# Side-chain requirements of a nanobody against a DUSAM domain-containing protein

The starting design is a 124-residue nanobody that sits against a largely helical surface of a DUSAM domain-containing protein from Archangiaceae. All structures and binding effects described here are computational estimates, still awaiting experimental confirmation.

Target sequence: MNEPHDWDKVLGLYARLERNEAIEPNADVHALCRRVARDVAISDDDAERALLTTQGTETLVREMRRRIFEGSRRLSRAFAESDRRKKSGDVAGAREVLEGVLAVEIVPLYRQHATTMLDYVDDPED

Starting design: DVQLVESGGGLVQPGGSLRLSCAYSGSDLSIIVWDWYRQAPGKERELVAGIGDADSFFADSTNYADSVKGRFTISRDSAKNTVYLQMNSLKPEDTAVYYCNADVSYWFMFFEYWGQGTQVTVSS

Numbering is sequential along each chain rather than following an antibody scheme. The nanobody's CDR1 and CDR2 lie along the target helix spanning D8 to R19, and binder W34, D35, L47 and N63 gather around target R19. CDR3 lays F108, M109, F110 and F111 across a neighbouring, partly hydrophobic surface, while its D103 and E112 meet target R65. Every substitution is made in the binder, and each mutant is compared with the parent sequence, meaning the best design at that point.

## The CDR3 acids and the pocket beside target W7

The first mutant combines D103E and E112D. Both original acids form salt bridges with target R65 and rest against F69. The mutant's predicted affinity is far lower than the parent's, and no reliable pose emerges. Since both charges are conserved, side-chain reach may matter, although the two substitutions cannot be separated here.

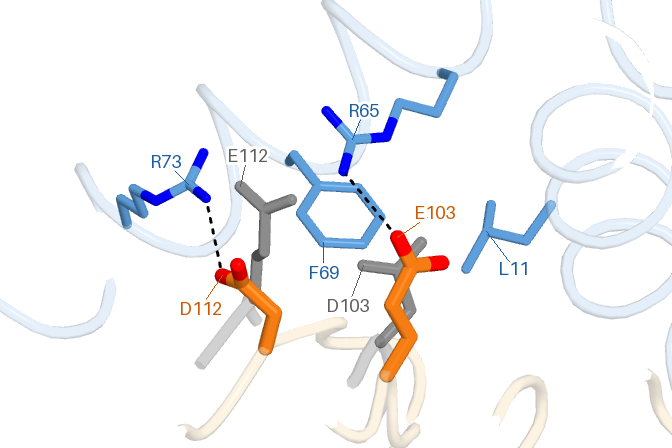
D103E and E112D near target R65 and F69, with old side chains in gray, new ones in orange and target residues in blue. Here and below, any dashes link polar atoms that lie close in one sampled model; the text goes by what most predictions agree on, which may be fewer bonds.

S56T is paired with F110Y. Binder S56 has no stable contact, whereas F110 occupies a pocket of target W7, L11, I68 and F69, its backbone hydrogen-bonded to S72. The pair is predicted to benefit binding and becomes the parent sequence. Binder Y110 keeps those contacts and adds a hydrogen bond to target D8, while T56 grazes D8 and G12. A hydroxyl that meets an acid without displacing the ring is a plausible explanation, though T56 may contribute.

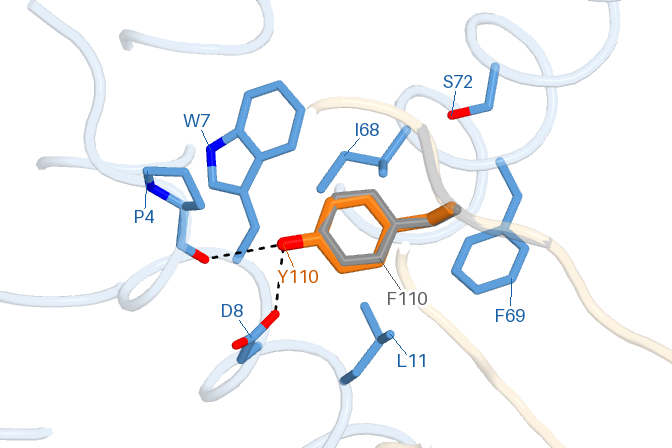
F110Y among target W7, D8, L11, I68, F69 and S72.

V33D and Y110M replace a valine touching target A15 and the tyrosine in the pocket. Together they yield a much looser binder in the model. D33 gains a salt bridge to target R19, and M110 touches the same pocket residues but loses the hydrogen bond to D8. Losing the ring and its hydroxyl, or placing a charge against an alanine, could outweigh the new ion pair.

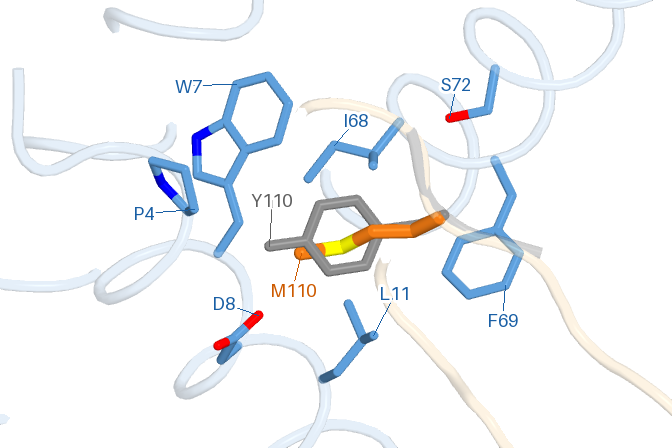
Y110M beside target W7, D8, L11, I68 and F69.

## CDR2 along the target helix

G52N and F58Y alter a glycine that just brushes target R19 and a ring lying over G12, A15 and R16. Relative to the parent, this mutant is predicted to bind better, and both substitutions are carried forward. N52 hydrogen-bonds to target R19 and the G12 backbone, while Y58 stays against R16 and bonds to the E24 backbone. Binder D55 also pairs with target R16, although E112 loses its bridge to R65. The added polar contacts may explain the gain, but neither substitution can be credited alone.

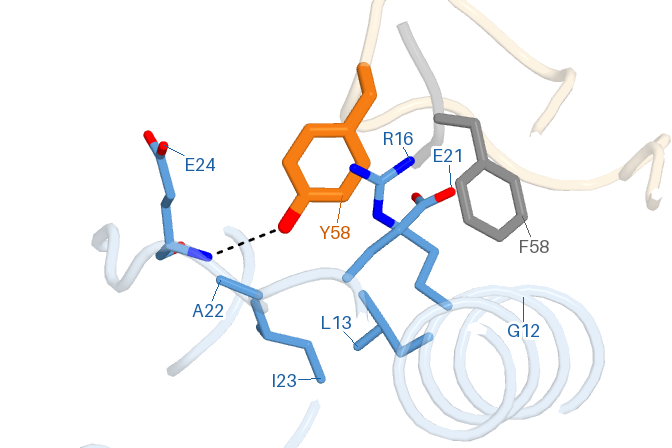
F58Y near target G12, L13, R16 and E24.

## The aromatic face of CDR3 and its neighbours

Y110W enlarges the binder ring that fills the target's W7 pocket and bonds to D8. Modelling suggests that the binder loses affinity. Tryptophan retains the hydrogen bond and also reaches target H5 and L109, but the binder's N52 bond to R19 and D103 bridge to R65 disappear, even as the E112 bridge returns. The larger ring may be accommodated only by shifting the rest of the interface.

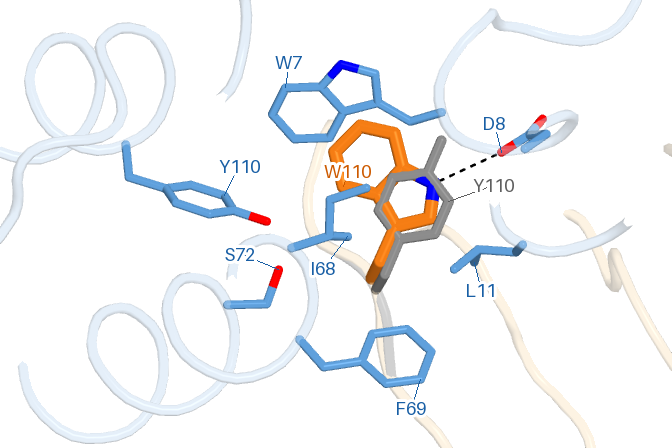
Y110W among target W7, D8, L11, I68 and F69.

F108N removes a ring that contacts target L75, L109, Y110 and H113, at a position whose backbone bonds to target Y110. For binding, the change is a predicted non-event. N108 keeps the backbone bond and touches target P4 and L109, while binder M109 picks up the contact with L75. This compensation may make the ring dispensable.

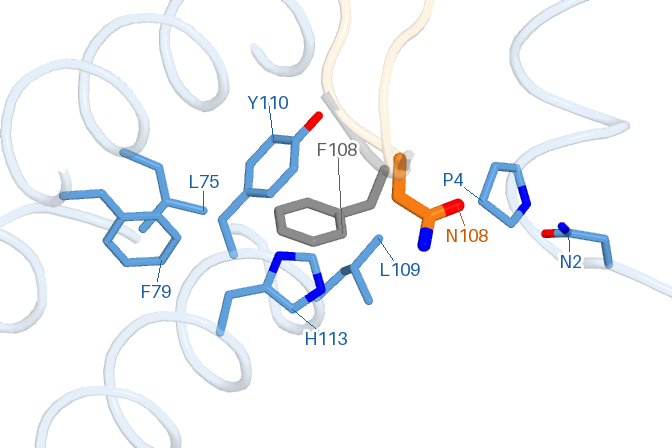
F108N near target P4, L75, L109, Y110 and H113.

G50E and Y110H change a glycine at the fringe of target R19 and the pocket tyrosine. Computed affinity is far below the parent's, and the mutant cannot be placed with confidence. Glutamate may be too large for the glycine's position, or histidine too polar for the pocket, but no contacts are available to decide.

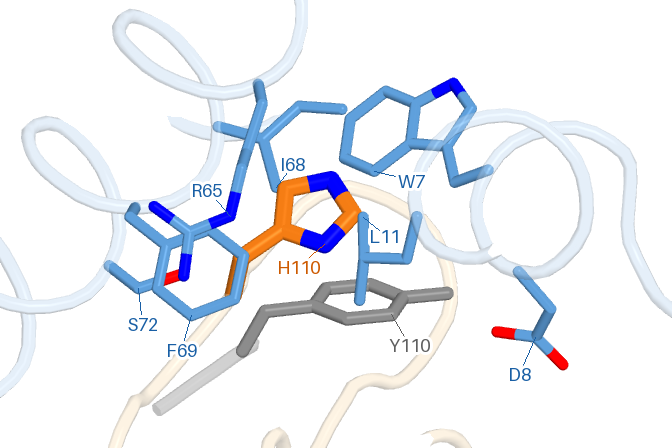
Y110H, with the mutant laid onto the parent's pose, beside target W7, D8, L11 and F69.

F108E puts a charge in place of the ring lying against target L75, L109, Y110 and H113. It is predicted to be neutral for binding, so the parent keeps F108. E108 preserves the backbone bond and hydrogen-bonds to target H113, and binder M109 again covers L75. As with asparagine, the backbone interaction appears to matter more than the side chain.

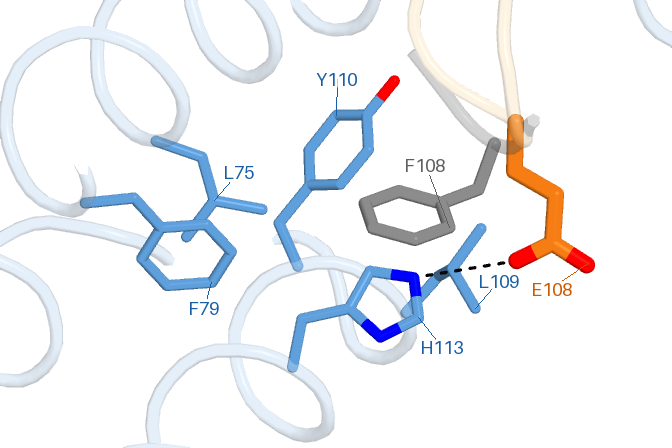
F108E near target L75, L109, Y110 and H113.

D35A and Y58W replace the acid paired with target R19 and the tyrosine that touches R16 and bonds to the E24 backbone. The model yields a looser binder. A35 makes no lasting contact, and W58 rests on target L13 and R16 without the E24 bond. Binder W34 also loses its backbone bond to R19, so a weakened network around that arginine is a likely contributor.

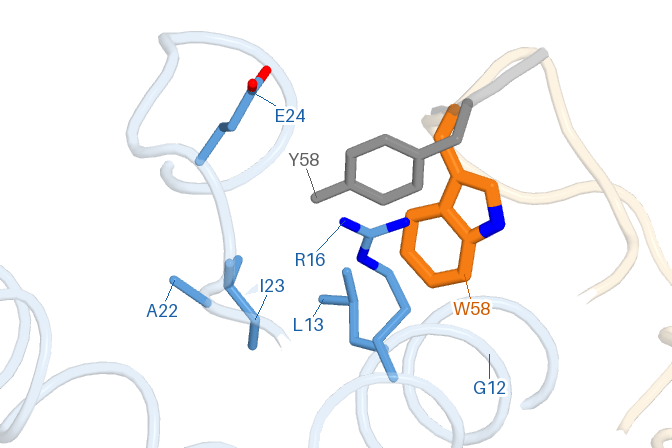
Y58W near target L13, R16 and E24.

F111P substitutes the ring lying across target S72 and S76. This mutant is predicted to bind far worse than the parent. Proline has no persistent contact, distant binder residues V33, W34 and L47 lose interactions with target A15 or R19, and binder D60 approaches the like-charged target E21. Such widespread changes suggest that proline distorts CDR3 and shifts the whole nanobody.

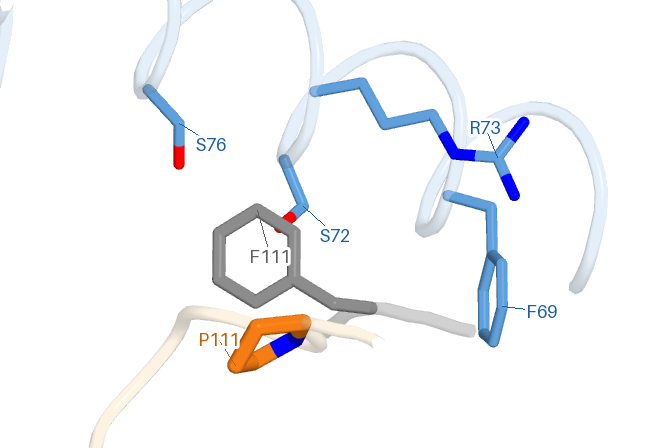
F111P beside target F69, S72, R73 and S76.

## CDR1, CDR2 and the flanks of CDR3

I32L and V33I modify the residues touching target D8 and L11, and A15, respectively. In the model the binder retains about the same affinity, and the parent stands. Binder L32 now touches only D8, while I33 covers both L11 and A15. The contact with L11 seems simply to pass from one neighbour to the other.

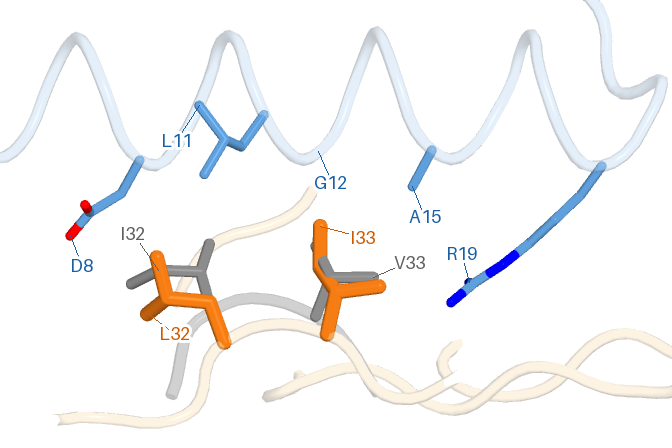
I32L and V33I along target D8, L11, G12 and A15.

A54L and Y58F change an alanine against target P4 and D8 and the tyrosine bonded to the E24 backbone. On balance, the pair is expected to make little difference to binding. L54 touches only D8, and F58 exchanges its hydrogen bond for contact with target G12 and L13. The hydroxyl at position 58 therefore seems dispensable, at least alongside L54.

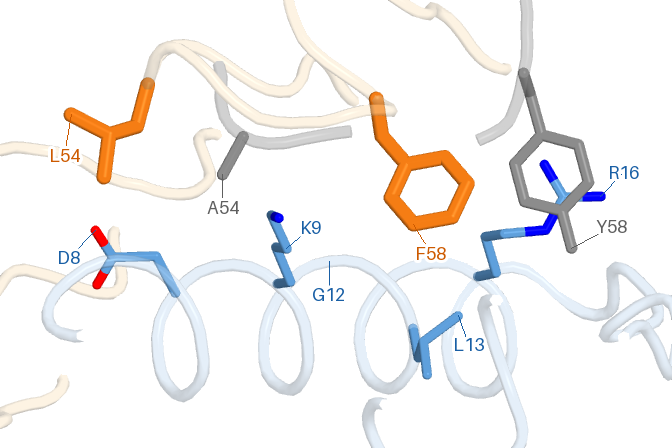
A54L and Y58F, with the old binder laid onto the new pose, near target D8, G12, L13 and R16.

T56G and E112P affect residues that touch target P4 and F69, respectively. Predicted affinity is much lower than the parent's. G56 makes no stable contact, P112 still meets F69, and the binder's A54 contact with D8 and D55 bridge to R16 are lost. These modest changes hardly explain so large a drop; a loosened CDR2 or a constrained CDR3 backbone may be responsible.

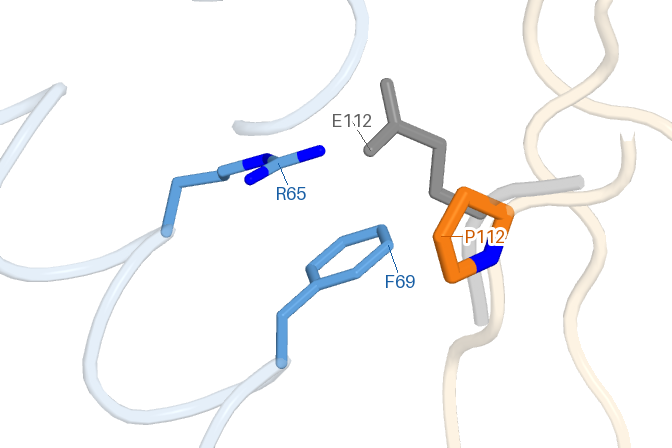
E112P near target R65 and F69.

A54V and D103E enlarge the alanine beside target P4 and D8 and the acid that pairs with R65 and touches F69. The combination is predicted to be detrimental to binding. Both new residues keep their predecessors' contacts, and only the binder's N52 bond to R19 is lost, so the cause is unclear. Both mutants containing D103E fare poorly, which hints at a preference for the shorter acid, but neither isolates it.

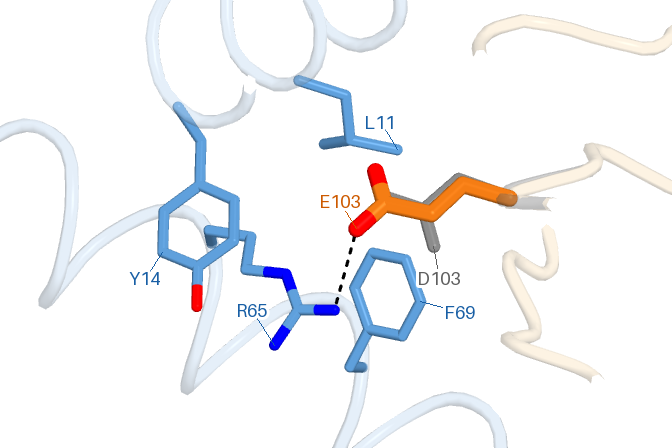
D103E near target L11, Y14, R65 and F69.

I32L is now made alone, at the isoleucine contacting target D8 and L11. It yields a tighter binder in the model and enters the parent sequence. Leucine keeps both contacts, binder V33 also reaches L11, and F57 forms a backbone-to-backbone hydrogen bond with target K9, although N52 loses its bond to G12 and D55 its bridge to R16. Leucine's different branching may let the loops settle better, a benefit that is not seen when the bulkier I33 accompanies it.

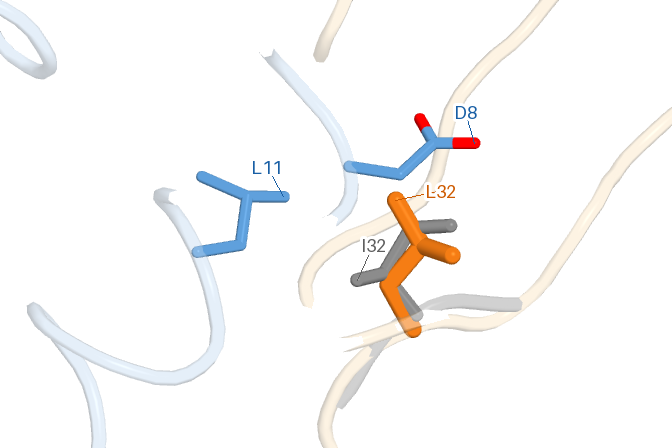
I32L against target D8 and L11.

T56V and F111Y replace a threonine skimming target D8, K9 and G12 and the ring over S72 and S76. Relative to the parent, the mutant is expected to bind worse. V56 touches target P4 and K9, while Y111 hydrogen-bonds to S76 but gives up the ring's close contact with the serines. Binder N52 loses its bond to R19 and F57 its bond to K9. Polar contacts gained elsewhere, including the D55 bridge to target R16, apparently do not compensate.

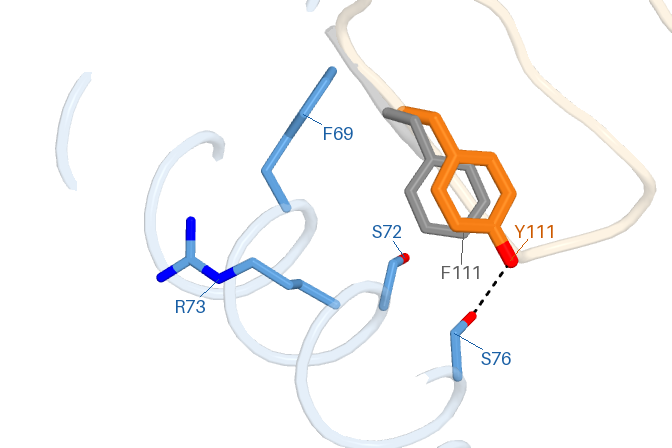
F111Y beside target F69, S72, R73 and S76.

Y110H and F111L alter the pocket tyrosine and its neighbour over target S72 and S76. Modelling suggests a large loss of affinity. H110 still bonds to target D8 and touches the hydrophobic pocket residues, while L111 reaches only S72. A bond to D8 is thus not sufficient, and the smaller side chains may fill this surface poorly.

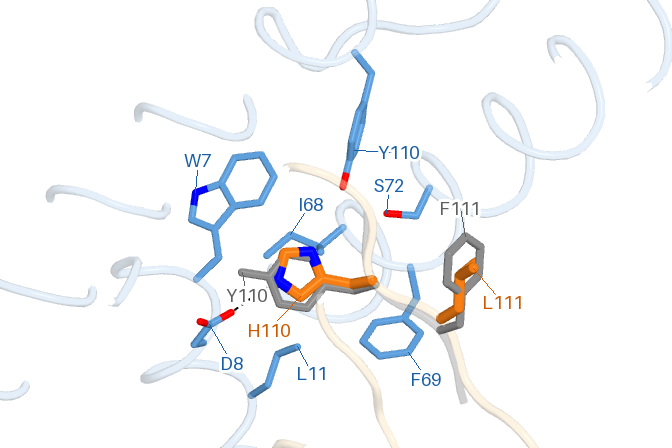
Y110H and F111L near target W7, D8, L11, F69 and S72.

## What the target asks of a binder

The best design carries I32L, G52N, S56T, F58Y and F110Y. It is predicted to bind far better than the starting design, with a confidently modelled interface.

Final design: DVQLVESGGGLVQPGGSLRLSCAYSGSDLSILVWDWYRQAPGKERELVAGINDADTFYADSTNYADSVKGRFTISRDSAKNTVYLQMNSLKPEDTAVYYCNADVSYWFMYFEYWGQGTQVTVSS

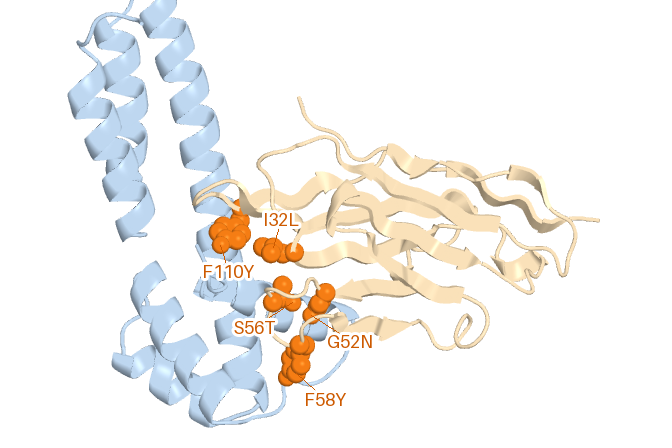
The whole final complex, with the target in pale blue, the binder in pale orange and side chains that differ from the start as orange spheres.

The predictions favor tyrosine at binder position 110, where one ring fills the target's W7, L11, I68 and F69 pocket and bonds to D8. Next to it they favor F111 lying over target S72 and S76, with the short acid D103 paired to R65. On the other side, they favor leucine at binder position 32 and valine at 33 against target L11, a tyrosine or phenylalanine at 58 against R16, and D35, N52 and the W34 backbone around R19. Binder position 108 tolerates polar or acidic side chains with its backbone bond intact.

The clearest substitutions to avoid, because each is tested alone, are tryptophan at 110 and proline at 111. Methionine or histidine at 110, proline at 112, new acids at 33 or 50 and removal of D35 also appear only in mutants predicted to be weaker, though always with a second substitution. Throughout, the predictions favor a close fit that preserves the surrounding interface over added bulk or an extra salt bridge.